The target is a bacterial Knr4/Smi1-like domain-containing protein.

Target sequence: MKPRGMDYIEKASRKYGGALSLHPPYEGPEDGRVPEELYSVLRVSDGVSETMNAPGGGETEIAWIIYTHEMILRWSSFYNENYGVCGAVFSDDGADCVYILKYDGTVACFDCAYNEEFKTAESLSDFFL

Starting antibody Fv, numbered sequentially along each chain: VH: QVQLLESGAVLARPGTSVKISCKASGFNVTNYVIHWVKQRPGQGLEWIGGNFLYFDLTMYDPKFQGRVTITADTSTSTVFMELSSLRSEDTAVYYCARGLKIILQYWGQGTLVTVSS VL: DIQMTQSPSSLSASVGDRVTITCKASQDIRDKLSWYQQKPEKAPKSLIYYAGRLADGVPSRFSGSGSGTDYTLTISSLQPEDFATYYCLQYRFRPSTFGGGTKVEIK

Backbone model:
Amino acid sequence: MKPRGMDYIEKASRKYGGALSLHPPYEGPEDGRVPEELYSVLRVSDGVSETMNAPGGGETEIAWIIYTHEMILRWSSFYNENYGVCGAVFSDDGADCVYILKYDGTVACFDCAYNEEFKTAESLSDFFL
Amino acid sequence: QVQLLESGAVLARPGTSVKISCKASGFNVTNYVIHWVKQRPGQGLEWIGGNFLYFDLTMYDPKFQGRVTITADTSTSTVFMELSSLRSEDTAVYYCARGLKIILQYWGQGTLVTVSS
Amino acid sequence: DIQMTQSPSSLSASVGDRVTITCKASQDIRDKLSWYQQKPEKAPKSLIYYAGRLADGVPSRFSGSGSGTDYTLTISSLQPEDFATYYCLQYRFRPSTFGGGTKVEIK
């Protein structure tokens, strides 16, 4: 049985179609603010980013499909403190919408341009379909 | 209500520096990206850079890297853009604009910088 | 940098006309495109973001469409206050880049 986190990464690869970059696994302690489902990914890759070749060589990150452990904590704190958002902020749409894994396992989108939160998927697995 | 108020027009000589202010009201300036946009007379818009104070991030278009410095004073809710080694092609209106990240929803009135001898 | 090719550079139209403006990106920008309106000697005003979502307070005669590299701003029935210059902005890639602008003039 392959790790559940690899299944999420494979689904993201099909959904987003860009070159995905994996990162060294997160090997630190778990934080109670971050749901287990996200650790299944983080233990395989500490964040999953979309990259492309930059002019002049090398790669540059153009989006985060799944944030790193540190980013999840920092963005979750930011949106909780400033907008009252509850849950783990694990991704964004490259603009003002962030994606939140709620404690009940559903995924919400919070659009700070309109200060609106709405459910967008029944689970993290469904979010990547 | 969200407002961005820029400092007044500047007449400057080549080789000098200018520092433009953008005073924010109606929101916490640390929680949004403040962008800077250049517009030469009769020409289009050009993004210069931005600053997201909450994360201590400053971003510049490589074309402006090294001559532009974006800073802030959170106690006065003011963001600054300093442009050094002024040239005639720096004659332009400079706008500050607020996005949370990238979408520029609110704009300052613009600051005209004129560089002439 | 991602080039944004905006066309036409100018057009003349009458009140009530349907106006269409296009932006073409040099690479797929995945709907990360906004539209701005600028009147002479004024700051730009946000019209549309995420290719097709109207900004707050923007009249419904404005609409945006497109995907991938090709995007369109449409004004369904041009009004006197709509004579202005329009710019697109891509925000998928850094640095963000504007199109060259389309000046909409009274015929």

All structures and binding effects here are computed predictions, not experimental measurements.

## Candidate 1

The mutations are heavy Phe55 to Ile, heavy Leu100 to Thr and light Arg53 to Lys. Phe55 rests on target Arg74, Trp75 and Phe78, Leu100 contacts target Phe78, Tyr79, Asp96 and Cys112, and Arg53 pairs with target Asp111. The predicted consequence is far worse binding, so the starting sequence remains the working design. No reliable pose emerges to explain the loss.

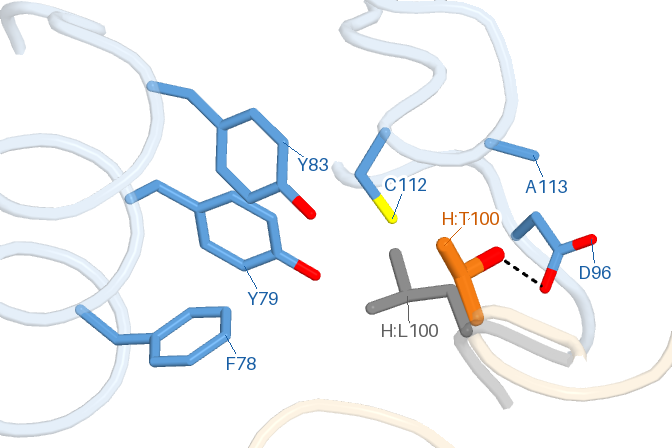
Heavy Leu100 to Thr near target Phe78, Tyr79, Asp96 and Cys112, with the old side chain gray, the new one orange and target residues blue. These views use one predicted model apiece and draw its polar contacts as dashes; the text goes by what most predictions agree on, which may be fewer bonds.

## Candidate 2

Heavy Leu57, which has no consistent target contact, becomes Met. Heavy Leu100, lying against target Phe78, Tyr79, Asp96 and Cys112, becomes Ala, and heavy Ile102, which grazes target Gly94 and Asp96, becomes Trp. If you make these mutations, predicted binding rises sharply, and this becomes the working design.

Met57 stays clear, Ala100 keeps only target Cys112, and Trp102 covers target Ala95 while its backbone hydrogen-bonds to Asp96. CDR-H3 may sit better against this target loop, though no single mutation can be credited.

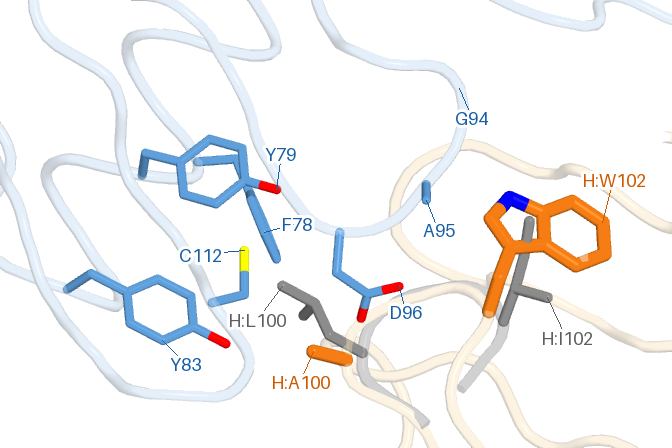
Heavy Leu100 to Ala and Ile102 to Trp near target Phe78, Ala95, Asp96 and Cys112.

## Candidate 3

This candidate combines heavy Tyr32 to Ile, heavy Phe55 to Trp and light Arg94 to His. Tyr32 brushes target Tyr83, Phe55 lies on target Arg74, Trp75 and Phe78, and Arg94 hydrogen-bonds to the target backbone at Ile62 and Gly94. Swapped into the working design, they severely impair predicted binding and are dropped.

The binder docks differently, with Trp55 on target Glu61 through Trp64, Ile32 grazing target Gly94 and His94 on target Pro55. Disturbing several contacts at once may undermine the original orientation.

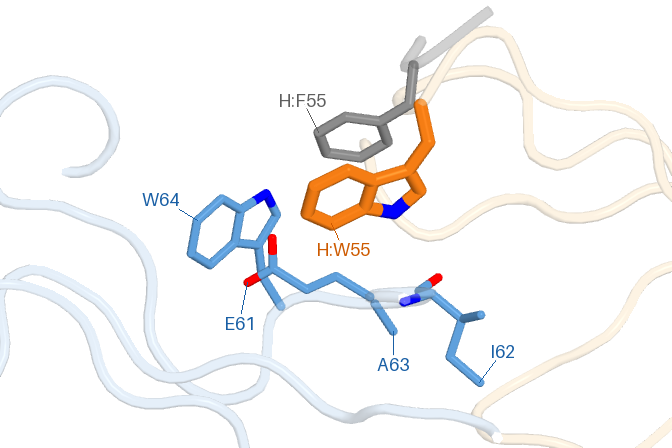
Heavy Phe55 to Trp near target Glu61 through Trp64, with the old binder laid onto the new pose.

## Candidate 4

Heavy Leu104 to Pro alters a CDR-H3 residue with no lasting target contact. Predicted binding improves, and Pro104 joins the working design. Proline makes no steady contact either, so contacts do not explain the gain. Its ring restricts the backbone and may hold the loop in a useful shape.

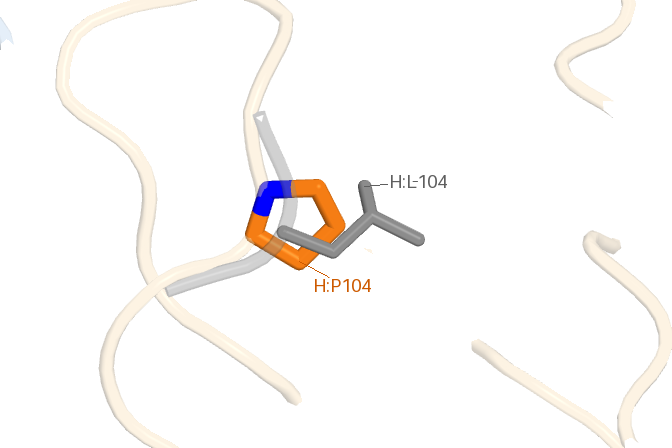
Heavy Leu104 to Pro, with no target residue close enough to draw.

## Candidate 5

Light Leu54 only skims target Tyr114. If you change it to Ile, predicted binding stays about level, and the working design keeps Leu. Ile54 hydrogen-bonds to target Tyr114 through its backbone, which probably depends little on which of these similar side chains is present.

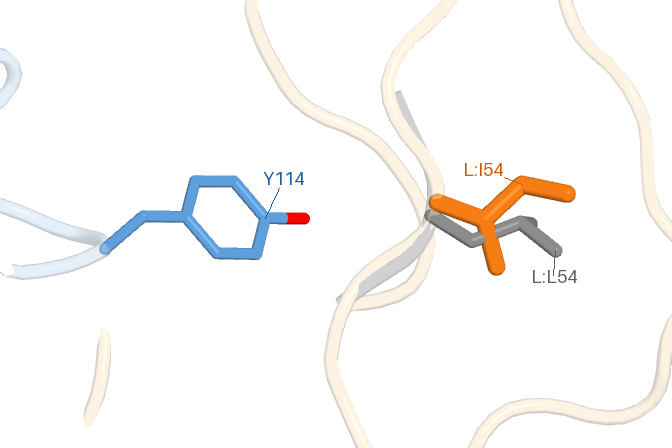
Light Leu54 to Ile beside target Tyr114.

## Candidate 6

Heavy Tyr32 to Ile now comes alone, replacing a ring that lightly touches target Asn82 and Tyr83. In the working design, it greatly weakens predicted binding and is rejected.

Ile32 has no consistent target contact. The lost contacts seem too slight to explain this, so the ring may also support neighboring binder loops. This mutation could account for much of candidate 3's loss.

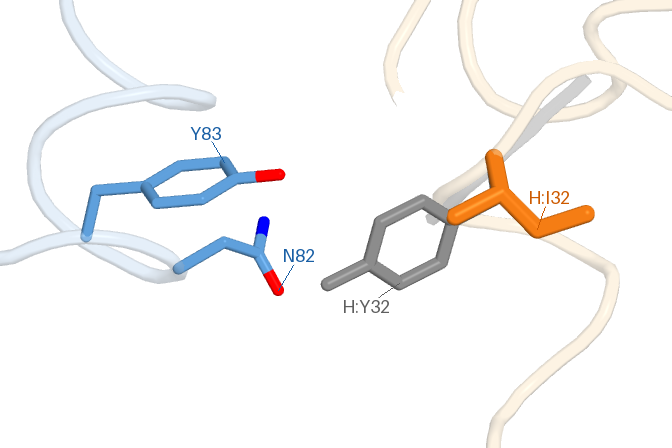
Heavy Tyr32 to Ile near target Asn82 and Tyr83.

## Candidate 7

The mutations are heavy Lys101 to Arg, heavy Ile103 to Phe and light Phe93 to Tyr. Lys101 engages target Trp75, Ala95, Asp96 and Cys112, Ile103 leans on target Asp96, and Phe93 covers target Met52 and Ile62. Predicted binding worsens, and none is kept.

Arg101 adds a salt bridge to target Asp92 and a hydrogen bond to Tyr79, Phe103 holds target Asp96 only through its backbone, and Tyr93 keeps both partners. However, heavy Gln105 loses target Ala113, and heavy Asn31 packs less on target Asn82. The bulkier CDR-H3 may displace its neighbors despite gaining contacts.

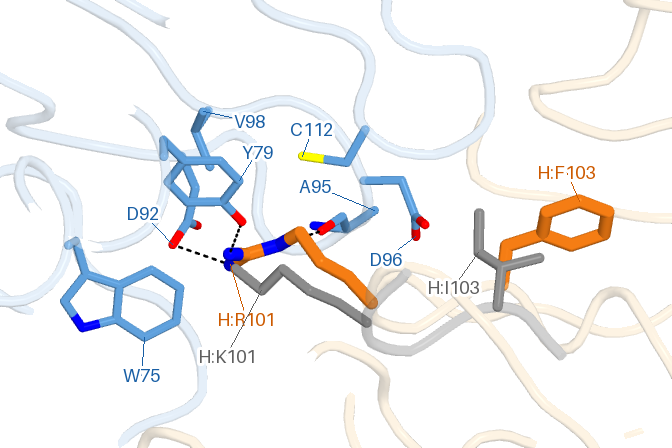
Heavy Lys101 to Arg and Ile103 to Phe near target Trp75, Tyr79, Asp92 and Asp96.

## Candidate 8

Light Arg53 lies against target Tyr114, bonds to it through the backbone and forms a salt bridge with target Glu116. If you substitute Lys, predicted binding hardly moves, and Arg stays. Lys53 gives up target Tyr114 but pairs with Asp111 and Glu116. This acidic edge apparently accepts either arrangement.

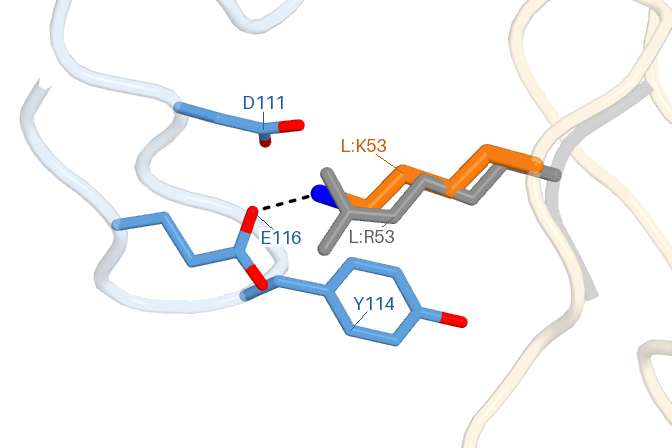
Light Arg53 to Lys near target Asp111, Tyr114 and Glu116.

## Candidate 9

Heavy Phe52, against target Trp75 and Phe78, becomes His. Light Arg53, on target Tyr114 and Glu116, becomes Ser, and light Ala55, just reaching target Tyr114, becomes Thr. Together they cut predicted binding sharply, leaving the working design unchanged.

His52 retains only target Phe78, Ser53 disengages, and Thr55 remains marginal. Heavy Tyr54 also loses its hydrogen bond to target Glu81. A smaller, more polar ring plausibly suits the target's aromatic helix poorly, though His52 is not tested alone.

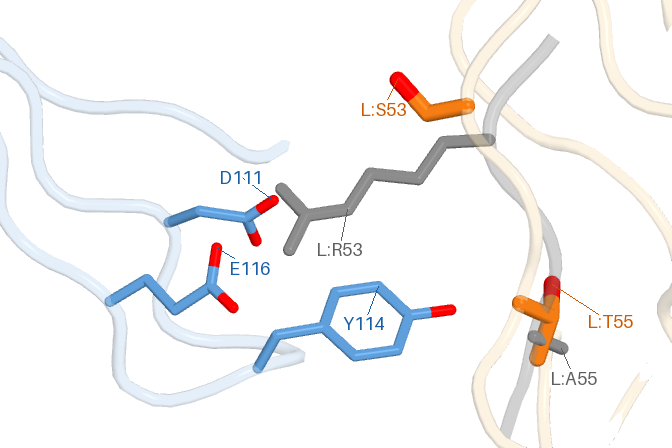
Light Arg53 to Ser and Ala55 to Thr near target Asp111, Tyr114 and Glu116.

## Candidate 10

Light Arg53 to Gly removes the side chain that meets target Tyr114 and Glu116. Predicted binding roughly holds, and the working design retains Arg. Gly53 preserves the backbone hydrogen bond to target Tyr114. The salt bridge therefore looks dispensable, which points toward heavy His52 or light Thr55 in candidate 9.

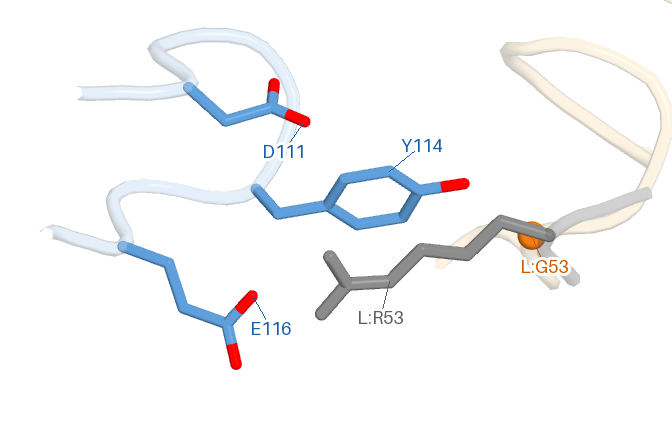
Light Arg53 to Gly near target Asp111, Tyr114 and Glu116.

## Candidate 11

Light Tyr49 rests on target Tyr114, while light Tyr50 packs against target Asp93 and Cys97 and hydrogen-bonds to Asp93 and the Asp96 and Cys97 backbone. If you make Tyr49 to Lys and Tyr50 to His, predicted binding falls steeply, and both are discarded.

Lys49 keeps target Tyr114 and gains salt bridges to Asp96 and Asp111, but His50 retains only the bond to target Asp93. Heavy Trp102 also loses its backbone bond to target Asp96. Added charge pairs seem a poor substitute for tyrosine's reach and packing.

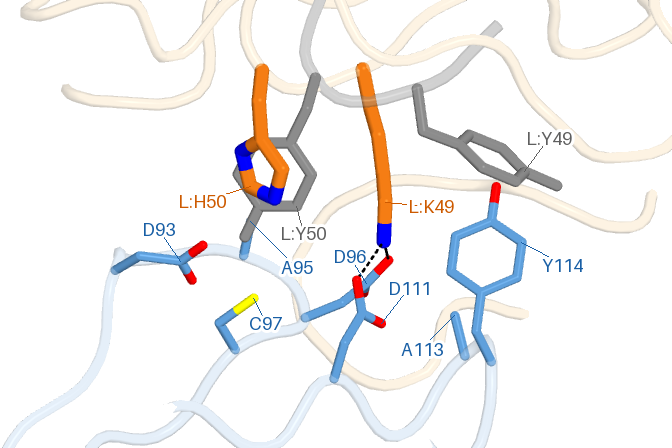
Light Tyr49 to Lys and Tyr50 to His near target Asp93, Asp96, Cys97, Asp111 and Tyr114.

## Candidate 12

This candidate brings heavy Asn31 to Leu, heavy Ile103 to Asp and light Phe93 to Leu. Asn31 touches target Phe78 and hydrogen-bonds to Asn82, Ile103 meets target Asp96, and Phe93 spans target Met52 and Ile62. Placed in the working design, they impair predicted binding and are set aside.

Leu31 still packs but cannot make the hydrogen bond, Asp103 puts negative charge beside target Asp96, and Leu93 loses target Met52. Repulsion and either lost contact could each contribute.

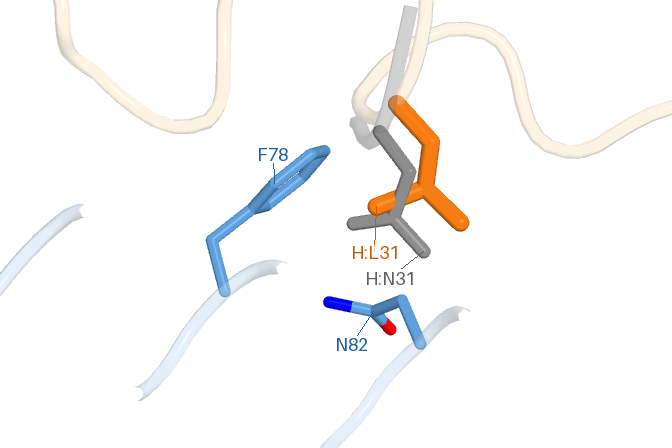
Heavy Asn31 to Leu near target Phe78 and Asn82.

## Candidate 13

The mutations are heavy Trp102 to Met and light Tyr91 to Leu. Both old rings contact target Ala95, and the Trp102 backbone bonds to target Asp96. Predicted binding improves, and the pair enters the working design.

Met102 preserves both interactions, while Leu91 only grazes target Gly94 and Ala95. Heavy Lys101 trades target Cys112 for Val98, and light Lys32 exchanges its salt bridge with target Asp93 for a bond to that residue's backbone. Slimmer side chains may let the target loop settle between the binder's chains.

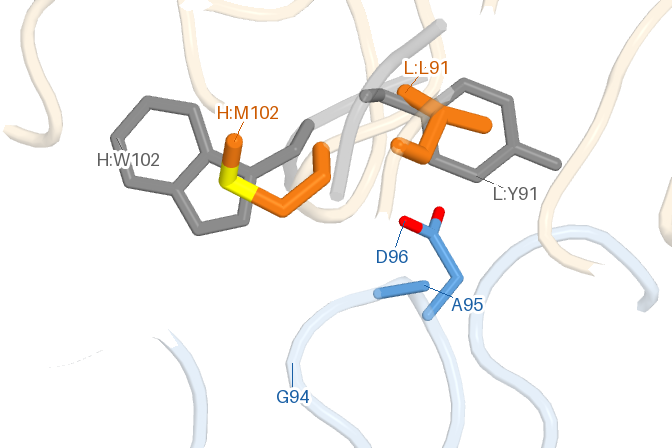
Heavy Trp102 to Met and light Tyr91 to Leu near target Gly94, Ala95 and Asp96.

## Candidate 14

Heavy Tyr32, brushing target Tyr83, becomes His. Heavy Tyr54, which lies on target Phe78 and hydrogen-bonds to Glu81, becomes Trp. Light Arg53, on target Tyr114 and Glu116, becomes Asn. If you make all three mutations, predicted binding drops heavily, and the working design stands. No dependable pose results, but earlier tolerance at light 53 makes the heavy mutations likelier causes.

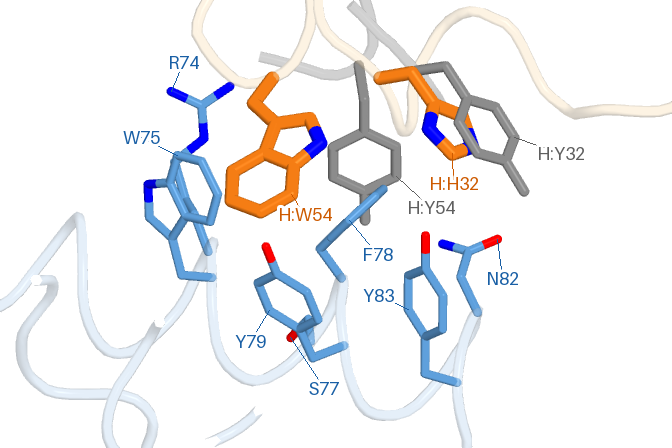
Heavy Tyr54 to Trp and Tyr32 to His, laid onto the earlier pose near target Phe78, Asn82 and Tyr83.

## The resulting design

Candidate 13 is the best overall, with a confidently modelled interface and far better predicted binding than the start. It carries heavy Leu57 to Met, Leu100 to Ala, Ile102 to Met and Leu104 to Pro, plus light Tyr91 to Leu.

Final sequence: VH: QVQLLESGAVLARPGTSVKISCKASGFNVTNYVIHWVKQRPGQGLEWIGGNFLYFDMTMYDPKFQGRVTITADTSTSTVFMELSSLRSEDTAVYYCARGAKMIPQYWGQGTLVTVSS VL: DIQMTQSPSSLSASVGDRVTITCKASQDIRDKLSWYQQKPEKAPKSLIYYAGRLADGVPSRFSGSGSGTDYTLTISSLQPEDFATYYCLQLRFRPSTFGGGTKVEIK

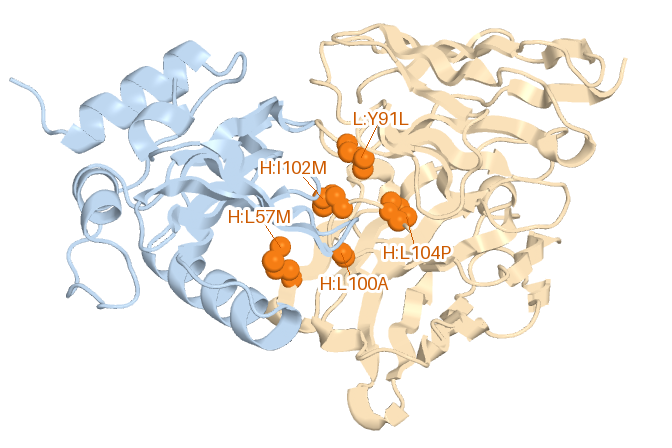
The final complex, with the target pale blue, the binder pale orange and side chains that differ from the start as orange spheres.

## What the target wants

Against the target helix bearing Trp75 and Phe78, the predictions favor keeping aromatic heavy Phe52, Tyr54 and Phe55, with heavy Asn31 bonding to target Asn82. Heavy Tyr32 matters despite its faint contacts.

Around target Asp92 through Val98, they favor a small heavy 100, Lys at heavy 101, hydrophobic heavy 102 and 103 with backbone bonds to target Asp96, and Pro at heavy 104. Light Tyr50 grips this stretch, with Leu preferred at light 91 alongside heavy Met102. Light Tyr49 covers target Tyr114, light Phe93 covers target Met52 and Ile62, and light Arg30 and Arg92, never varied, pair with target Glu50. Light 53 tolerates Lys or Gly, and light 54 tolerates Ile.

Most of these preferences rest on combined mutations. With that caveat, the predictions argue against replacing the aromatics facing the helix, adding bulk at heavy 101 and 103, placing an acid beside target Asp96, or trading the light 49 and 50 tyrosines for extra salt bridges.